Mutating an antibody against a RelE/ParE family toxin

The target is a type II toxin-antitoxin system toxin of the RelE/ParE family, from an unclassified Reichenbachiella, and the sequence may be one domain of it.

Target: MALQVNWSPLAQDKRKSILAFWIENNGDHSYSLKFNSLFKEATTQLSKFPYIGRPSDIPGVRIKIVRDYLLFYEDTKFTIEILTIWDSRQDPTNLKIDS

Starting antibody Fv: VH: QVQLVQSGAEMKKPGSSVKVSCKASGGSINIGGIDWVRQAPGQGLEWMGGITPVIDRIKYAEKFQGRLTITADRATNTAYMELSSLRFEDTAIYYCARLIRVSDSPEDSPYWGQGTLVTVSS VL: DIVMTQSPLSLPVTPGEPASISCRSNQSLLRPDGKSYLNWYLQRPGQSPQVLIYFGFKRAPGVPDRFSGSGSGTDFTLKISRVEAEDVGVYYCMQNVQYPFTFGPGTKVDIK

Modelled complex:
Amino acid sequence: MALQVNWSPLAQDKRKSILAFWIENNGDHSYSLKFNSLFKEATTQLSKFPYIGRPSDIPGVRIKIVRDYLLFYEDTKFTIEILTIWDSRQDPTNLKIDS
Amino acid sequence: QVQLVQSGAEMKKPGSSVKVSCKASGGSINIGGIDWVRQAPGQGLEWMGGITPVIDRIKYAEKFQGRLTITADRATNTAYMELSSLRFEDTAIYYCARLIRVSDSPEDSPYWGQGTLVTVSS
Amino acid sequence: DIVMTQSPLSLPVTPGEPASISCRSNQSLLRPDGKSYLNWYLQRPGQSPQVLIYFGFKRAPGVPDRFSGSGSGTDFTLKISRVEAEDVGVYYCMQNVQYPFTFGPGTKVDIK
Repeated sequence: MALQVNWSPLAQDKRKSILAFWIENNGDHSYSLKFNSLFKEATTQLSKFPYIGRPSDIPGVRIKIVRDYLLFYEDTKFTIEILTIWDSRQDPTNLKIDS
Repeated sequence: QVQLVQSGAEMKKPGSSVKVSCKASGGSINIGGIDWVRQAPGQGLEWMGGITPVIDRIKYAEKFQGRLTITADRATNTAYMELSSLRFEDTAIYYCARLIRVSDSPEDSPYWGQGTLVTVSS
Repeated sequence: DIVMTQSPLSLPVTPGEPASISCRSNQSLLRPDGKSYLNWYLQRPGQSPQVLIYFGFKRAPGVPDRFSGSGSGTDFTLKISRVEAEDVGVYYCMQNVQYPFTFGPGTKVDIK
């Protein structure tokens, strides 16, 4: 049974900024479309397997790695809440995630 | 290596406020966040609260709710705690620390500041 | 709040001998990911705490392999296979499975 995926306002803003960055950086939509597809694939996977994200010390919060991006999320009885997306390249010394 | 440097010792009177700073170097406070832990003379460690900027979260221990304010200044990479309505029992060493790991890497160890002694006396 | 207890509260040791410290919680520290959210810290005299062990078993970088952690759920043990003089101080366990984060009362390790 798949959980409903909800995106917080912060996560929505981050997603929009990431997609806009790739349009500006590449001059076309190819990477933007690719990352949009990767985020959809990741959140669909989380909706079915909410515990596959890496642990964090933040209570209730797990992290799903999508290329160089980290999706911070929580699960509830009925939902997956996407809390934010973090670009690991912005500060790699503070946010290193391993399997 | 991330390093946390705290402001100096404070002498305060009952009823006043104290603000302690915690400046991080070698890493950003936006990602790892900062927790505040105090230790009264001869006593154990007590978590007071923490800020986790990556998910826009601030948490306070119930006993400090209403007296404690935790903030962060991203431009200076500095976190602050302010404790108001000081009492004699608030005399303690106040530590900032990274208690929240967001990776499994062995290199992502928690770090503690050097501590700030706050003495509350008449 | 999760209550953390430790035993013994005071542990006199002889250098070269093993030592063992117990930590217990009144609620499970185990999350569905199969990990227990229990850390061990050492506070040497006059110093800030330093982390020794994560998740009840994983040594932090630079921590000697004479330190080992075991246990799961509610019962945890920190072992020192051969105590050295530099190991004196107060050992704390802490849970970060839920807010508020809580520490055990500490175990003071001293040389006999």

The target site comprises loops P55 to V61 and T93 to S99, strand residues including F72, E74, L83 and W86, and helical L10. Antibody residues are marked heavy or light and numbered sequentially along each chain. All structures and outcomes here are computed, and none is measured. Each candidate is built on and compared with the baseline, the best design so far.

Problem: Is heavy R57L + light V97R predicted to outperform the baseline?

Solution: No, it underperforms badly. Heavy R57 forms a salt bridge with target E74, which leucine cannot do, and light V97 grazes target P59. The candidate has no reliable pose, so blaming the lost charge is only an inference.

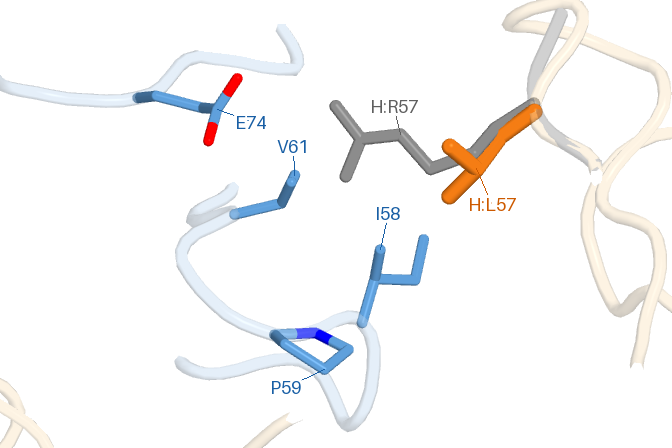
Heavy R57L near target I58, P59, V61 and E74, with the old side chain gray, the new one orange and target residues blue. These views use one predicted model apiece and draw its polar contacts as dashes; a bond that most other predictions lack is treated as absent in the text.

Problem: Is light V97A + Y99N expected to bind worse than the baseline?

Solution: Yes, far worse. Light Y99 rests against target P59, and aromatic rings suit proline's flat surface. Small, polar asparagine probably gives that up, though alanine also trims the neighboring contact and the model finds no convincing pose.

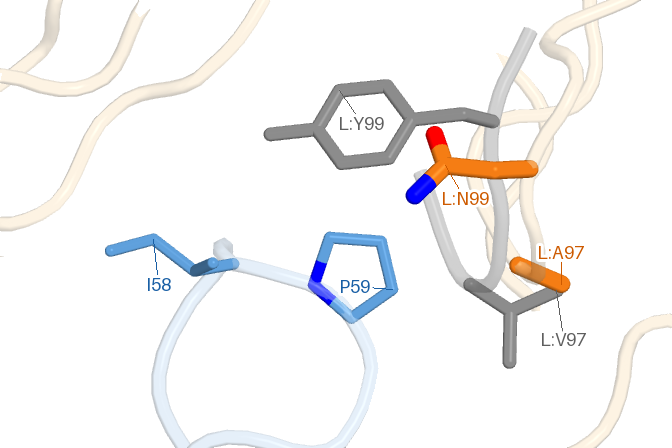
Light V97A + Y99N near target I58 and P59.

Problem: Is heavy I31N + R57I predicted to strengthen or weaken binding?

Solution: To weaken it greatly. Heavy I31 lies against target W86, N94 and L95, a largely hydrophobic patch ill suited to asparagine. Isoleucine at heavy 57 cannot pair with target E74. Either loss could matter, and the pose is uncertain.

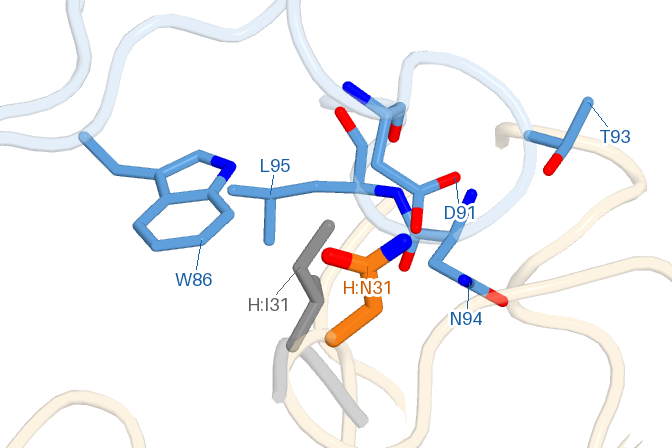
Heavy I31N near target W86, N94 and L95.

Problem: Is light N96D + F101W worth pursuing for binding?

Solution: No, predicted binding is much poorer. Light N96 brushes target D57 and P59, while light F101 packs against that proline. Aspartate may repel target D57 and tryptophan may be too bulky, but no dependable pose tests either idea.

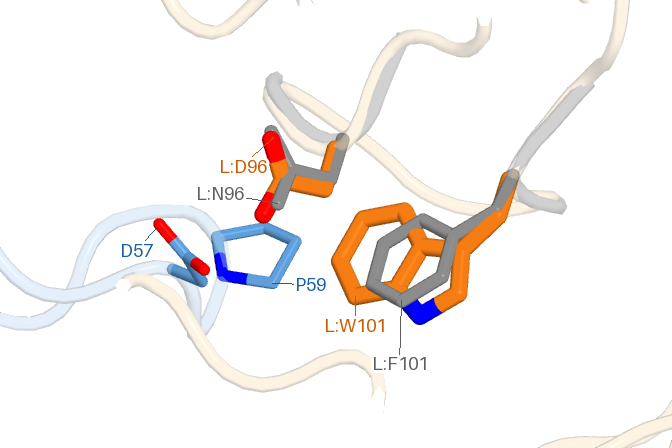
Light N96D + F101W near target D57 and P59.

Problem: Which word fits the predicted binding of heavy D56E + D104A, stronger or weaker?

Solution: Stronger, and this becomes the baseline. The longer glutamate settles against target L10, which aspartate only skims. Heavy D104 just reaches target K96, D98 and S99, whereas alanine packs against target K96 and makes a backbone-to-backbone hydrogen bond with it. Removing an acid near target D98 may help, but neither mutation can claim the gain alone.

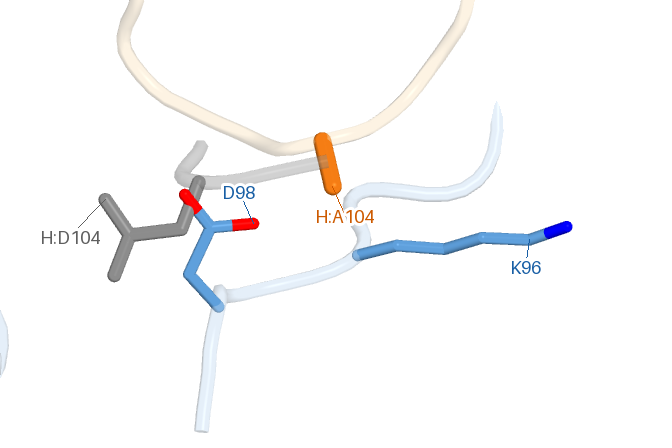
Heavy D104A near target K96 and D98.

Problem: Is heavy G32Y predicted to outperform the baseline?

Solution: No, it is on par, and the baseline stays. Glycine has no steady contact, while tyrosine meets target N94, to which heavy S28 gains a backbone hydrogen bond. Heavy V102 leaves target I58, perhaps cancelling the benefit.

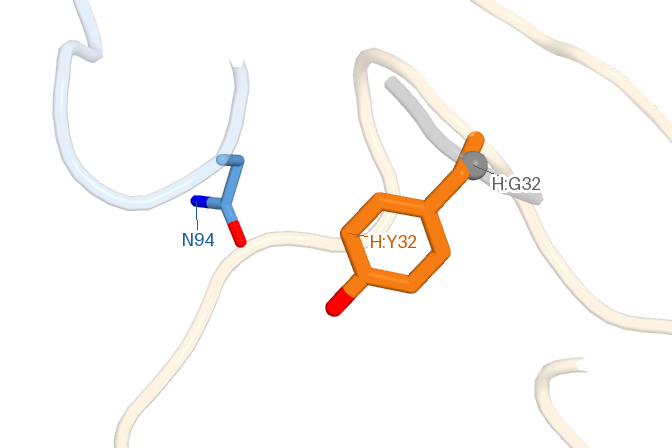
Heavy G32Y near target N94.

Problem: Is light D33F + Y99N expected to bind worse than the baseline?

Solution: Yes, by a wide margin. Light D33 sits against target P55, and light Y99 against target P59. No trustworthy pose emerges. This repeat of the poor showing with light Y99N casts suspicion on losing the ring, without clearing light D33F.

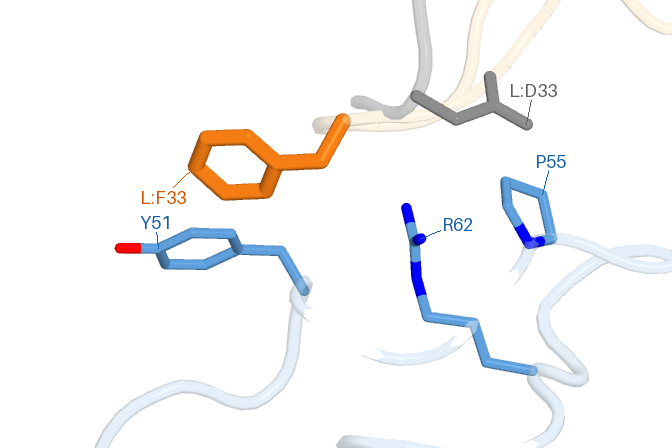
Light D33F near target Y51, P55 and R62.

Problem: Is heavy A104E + light Y99F predicted to strengthen or weaken binding?

Solution: To weaken it sharply. Glutamate loses alanine's packing and backbone bond with target K96, and heavy V102 slips off target I58. Phenylalanine still covers target P59, so the acid is the likelier cause, though tyrosine's hydroxyl may also matter.

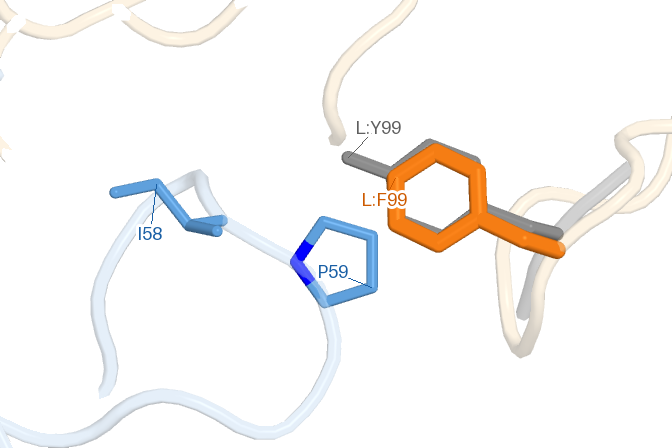
Light Y99F near target I58 and P59.

Problem: Is heavy E56V + light K35L worth pursuing for binding?

Solution: No, it is predicted to bind worse. Valine keeps the contact with target L10, and leucine reaches target P55 where lysine has no steady partner. Light D33 even gains a salt bridge with target R62, among other additions. The contacts do not explain the decline.

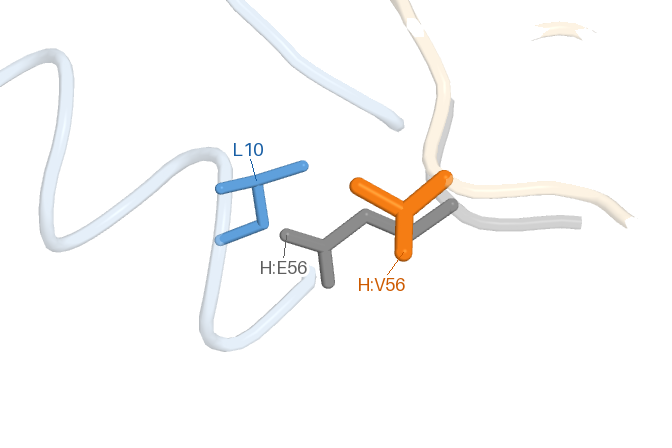
Heavy E56V near target L10.

Problem: Is the predicted binding of light V97L stronger or weaker?

Solution: Neither; it is about equal, and the baseline stays. Leucine, like valine, only grazes target P59, so the extra carbon seems to find little to do.

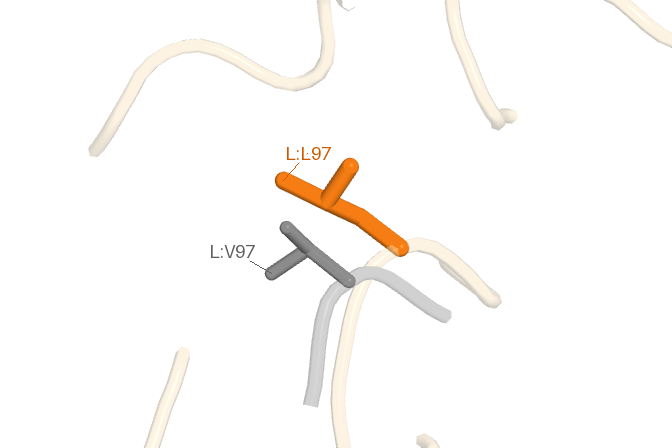
Close-up of light V97L.

Problem: Is light Y37F predicted to outperform the baseline?

Solution: Yes, and it becomes the new baseline. Both rings lie against target D57. With the hydroxyl gone, light R31 gains a salt bridge to that aspartate, and heavy A104 packs against target D98. The benefit may therefore come through the neighbors.

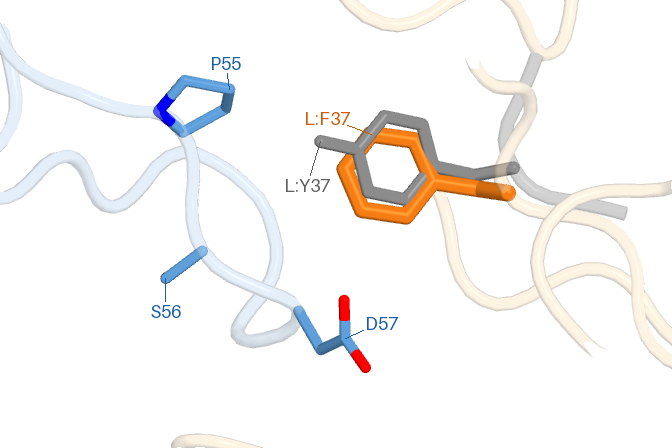
Light Y37F near target P55, S56 and D57.

Problem: Is heavy G32Y + light V97L expected to bind worse than the baseline?

Solution: No, it does better, and both mutations are kept. Tyrosine now lies against hydrophobic target I58 and L95, while leucine skims target P59 and G60. Heavy I100 reaches target P59, and heavy R101 gains a salt bridge with target D57 and a hydrogen bond to the target K96 backbone. These apparently outweigh losing heavy V102's contact with target I58 and heavy A104's backbone bond and target D98 contact. Each mutation alone was neutral before light Y37F, so the gain may depend on their pairing or on that background.

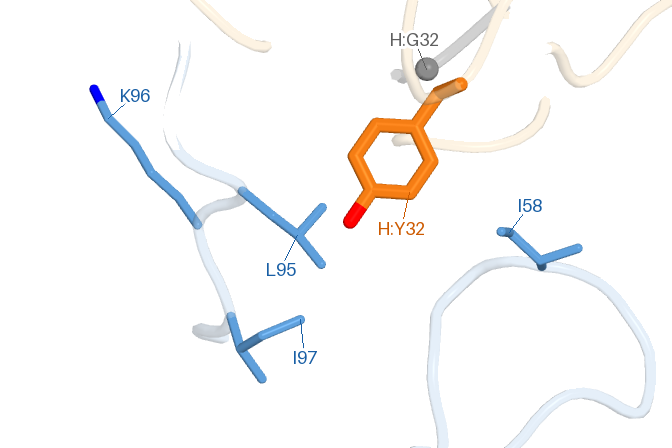
Heavy G32Y near target I58, L95, K96 and I97.

Problem: Is heavy S28T + E107D predicted to strengthen or weaken binding?

Solution: To weaken it. Threonine loses serine's faint touch on target T93. Heavy E107 forms a salt bridge with target K96, which the shorter aspartate seems unable to reach. Heavy R101 also loses its salt bridges and backbone contact, although light K35 picks up target D98.

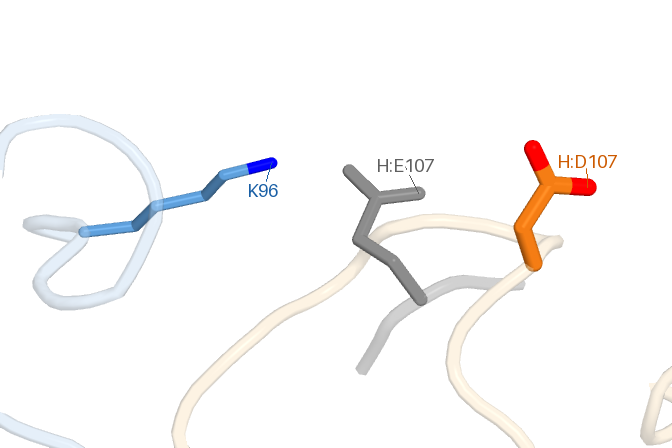
Heavy E107D near target K96.

Problem: Is heavy R101T + light Y99E worth pursuing for binding?

Solution: No, predicted binding falls. Arginine links target D57, D98 and the K96 backbone, while threonine scarcely reaches target D57. Glutamate abandons tyrosine's contact with target P59. New hydrogen bonds from heavy S103 to target D57 apparently cannot cover the combined losses.

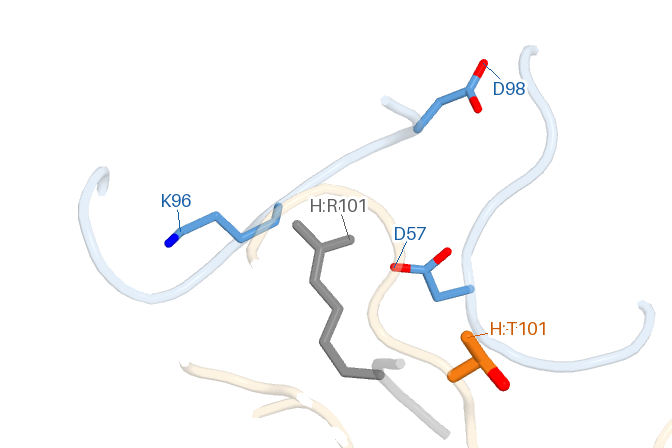
Heavy R101T near target D57, K96 and D98.

Problem: Is the predicted binding of heavy V54F + light R31S stronger or weaker?

Solution: Much weaker. Phenylalanine extends valine's contact with target W86 to target F72 and T84, but heavy I55 loses target F72 and heavy T52 loses target I58, suggesting crowding. Serine also gives up arginine's contact with target P55, so the cost cannot be assigned to either.

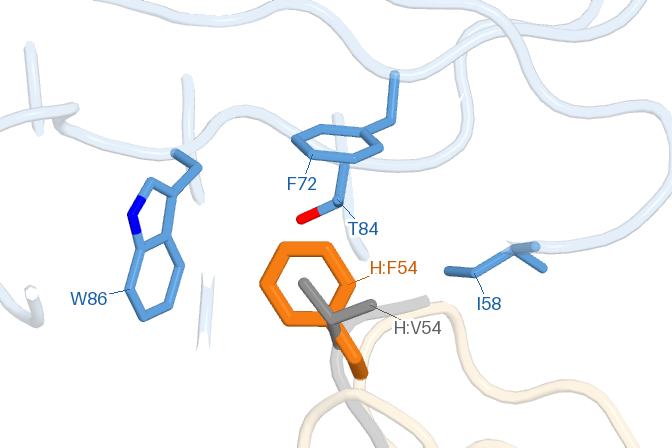
Heavy V54F near target I58, F72, T84 and W86.

Problem: Is heavy S28T predicted to outperform the baseline?

Solution: No, it is level, and the baseline stays. A glancing contact shifts from target T93 to N94. Light R31 gains a salt bridge with target D57, while heavy R101 loses its bridge to target D98. This neutral result points to heavy E107D as the likely cause of the earlier pair's decline.

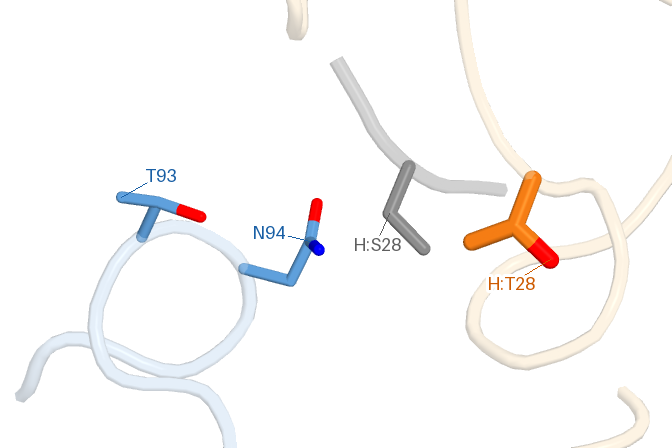
Heavy S28T near target T93 and N94.

Problem: Is heavy R101W expected to bind worse than the baseline?

Solution: Yes, it is worse. Tryptophan trades arginine's salt bridges and hydrogen bond for packing against target I58 and L95, and heavy Y32 loses target I58. As with threonine, the likely shortcoming is the missing positive charge between target D57 and D98.

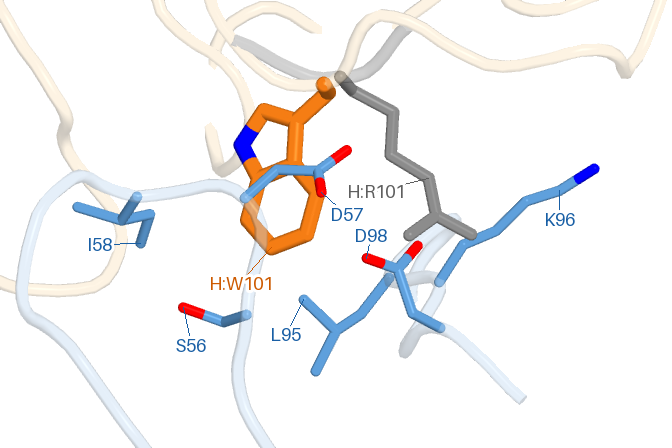
Heavy R101W near target D57, I58, L95, K96 and D98.

The best design carries heavy G32Y + D56E + D104A and light Y37F + V97L. It is predicted to bind far better than the start, with moderate confidence in the modelled interface.

Final sequence: VH: QVQLVQSGAEMKKPGSSVKVSCKASGGSINIYGIDWVRQAPGQGLEWMGGITPVIERIKYAEKFQGRLTITADRATNTAYMELSSLRFEDTAIYYCARLIRVSASPEDSPYWGQGTLVTVSS VL: DIVMTQSPLSLPVTPGEPASISCRSNQSLLRPDGKSFLNWYLQRPGQSPQVLIYFGFKRAPGVPDRFSGSGSGTDFTLKISRVEAEDVGVYYCMQNLQYPFTFGPGTKVDIK

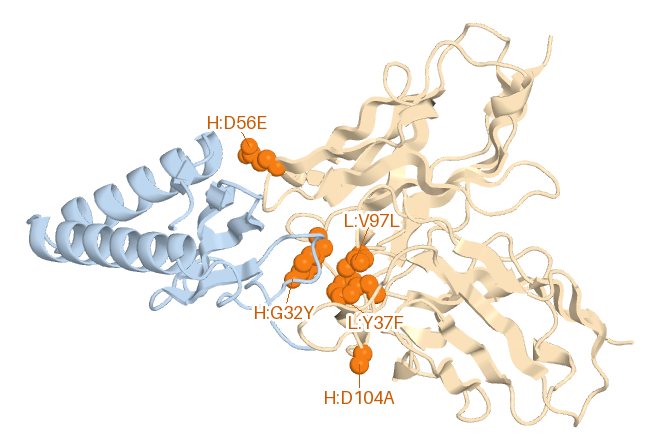
The final complex, with the target pale blue, the antibody pale orange and mutated side chains as orange spheres.

The predictions favor a hydrophobic center: heavy I31 and V54 on target W86, heavy I55 on target F72 and L83, and heavy Y32, T52 and I100 around target I58. Light Y99 and F101 supply rings for target P59, and phenylalanine is preferred over tyrosine at light 37. Around this center, they favor long, complementary charged side chains: heavy R101 for target D57 and D98, heavy E107 for target K96, and heavy R57 for target E74. Heavy E56 covers target L10, and heavy 104 does best small and uncharged.

The clearest things to avoid are replacing heavy R101 with a neutral residue and shortening heavy E107. Paired mutations also caution, less conclusively, against removing the charge at heavy 57, putting small polar or acidic residues at heavy 31 or light 99, and adding bulk at heavy 54 or light 101.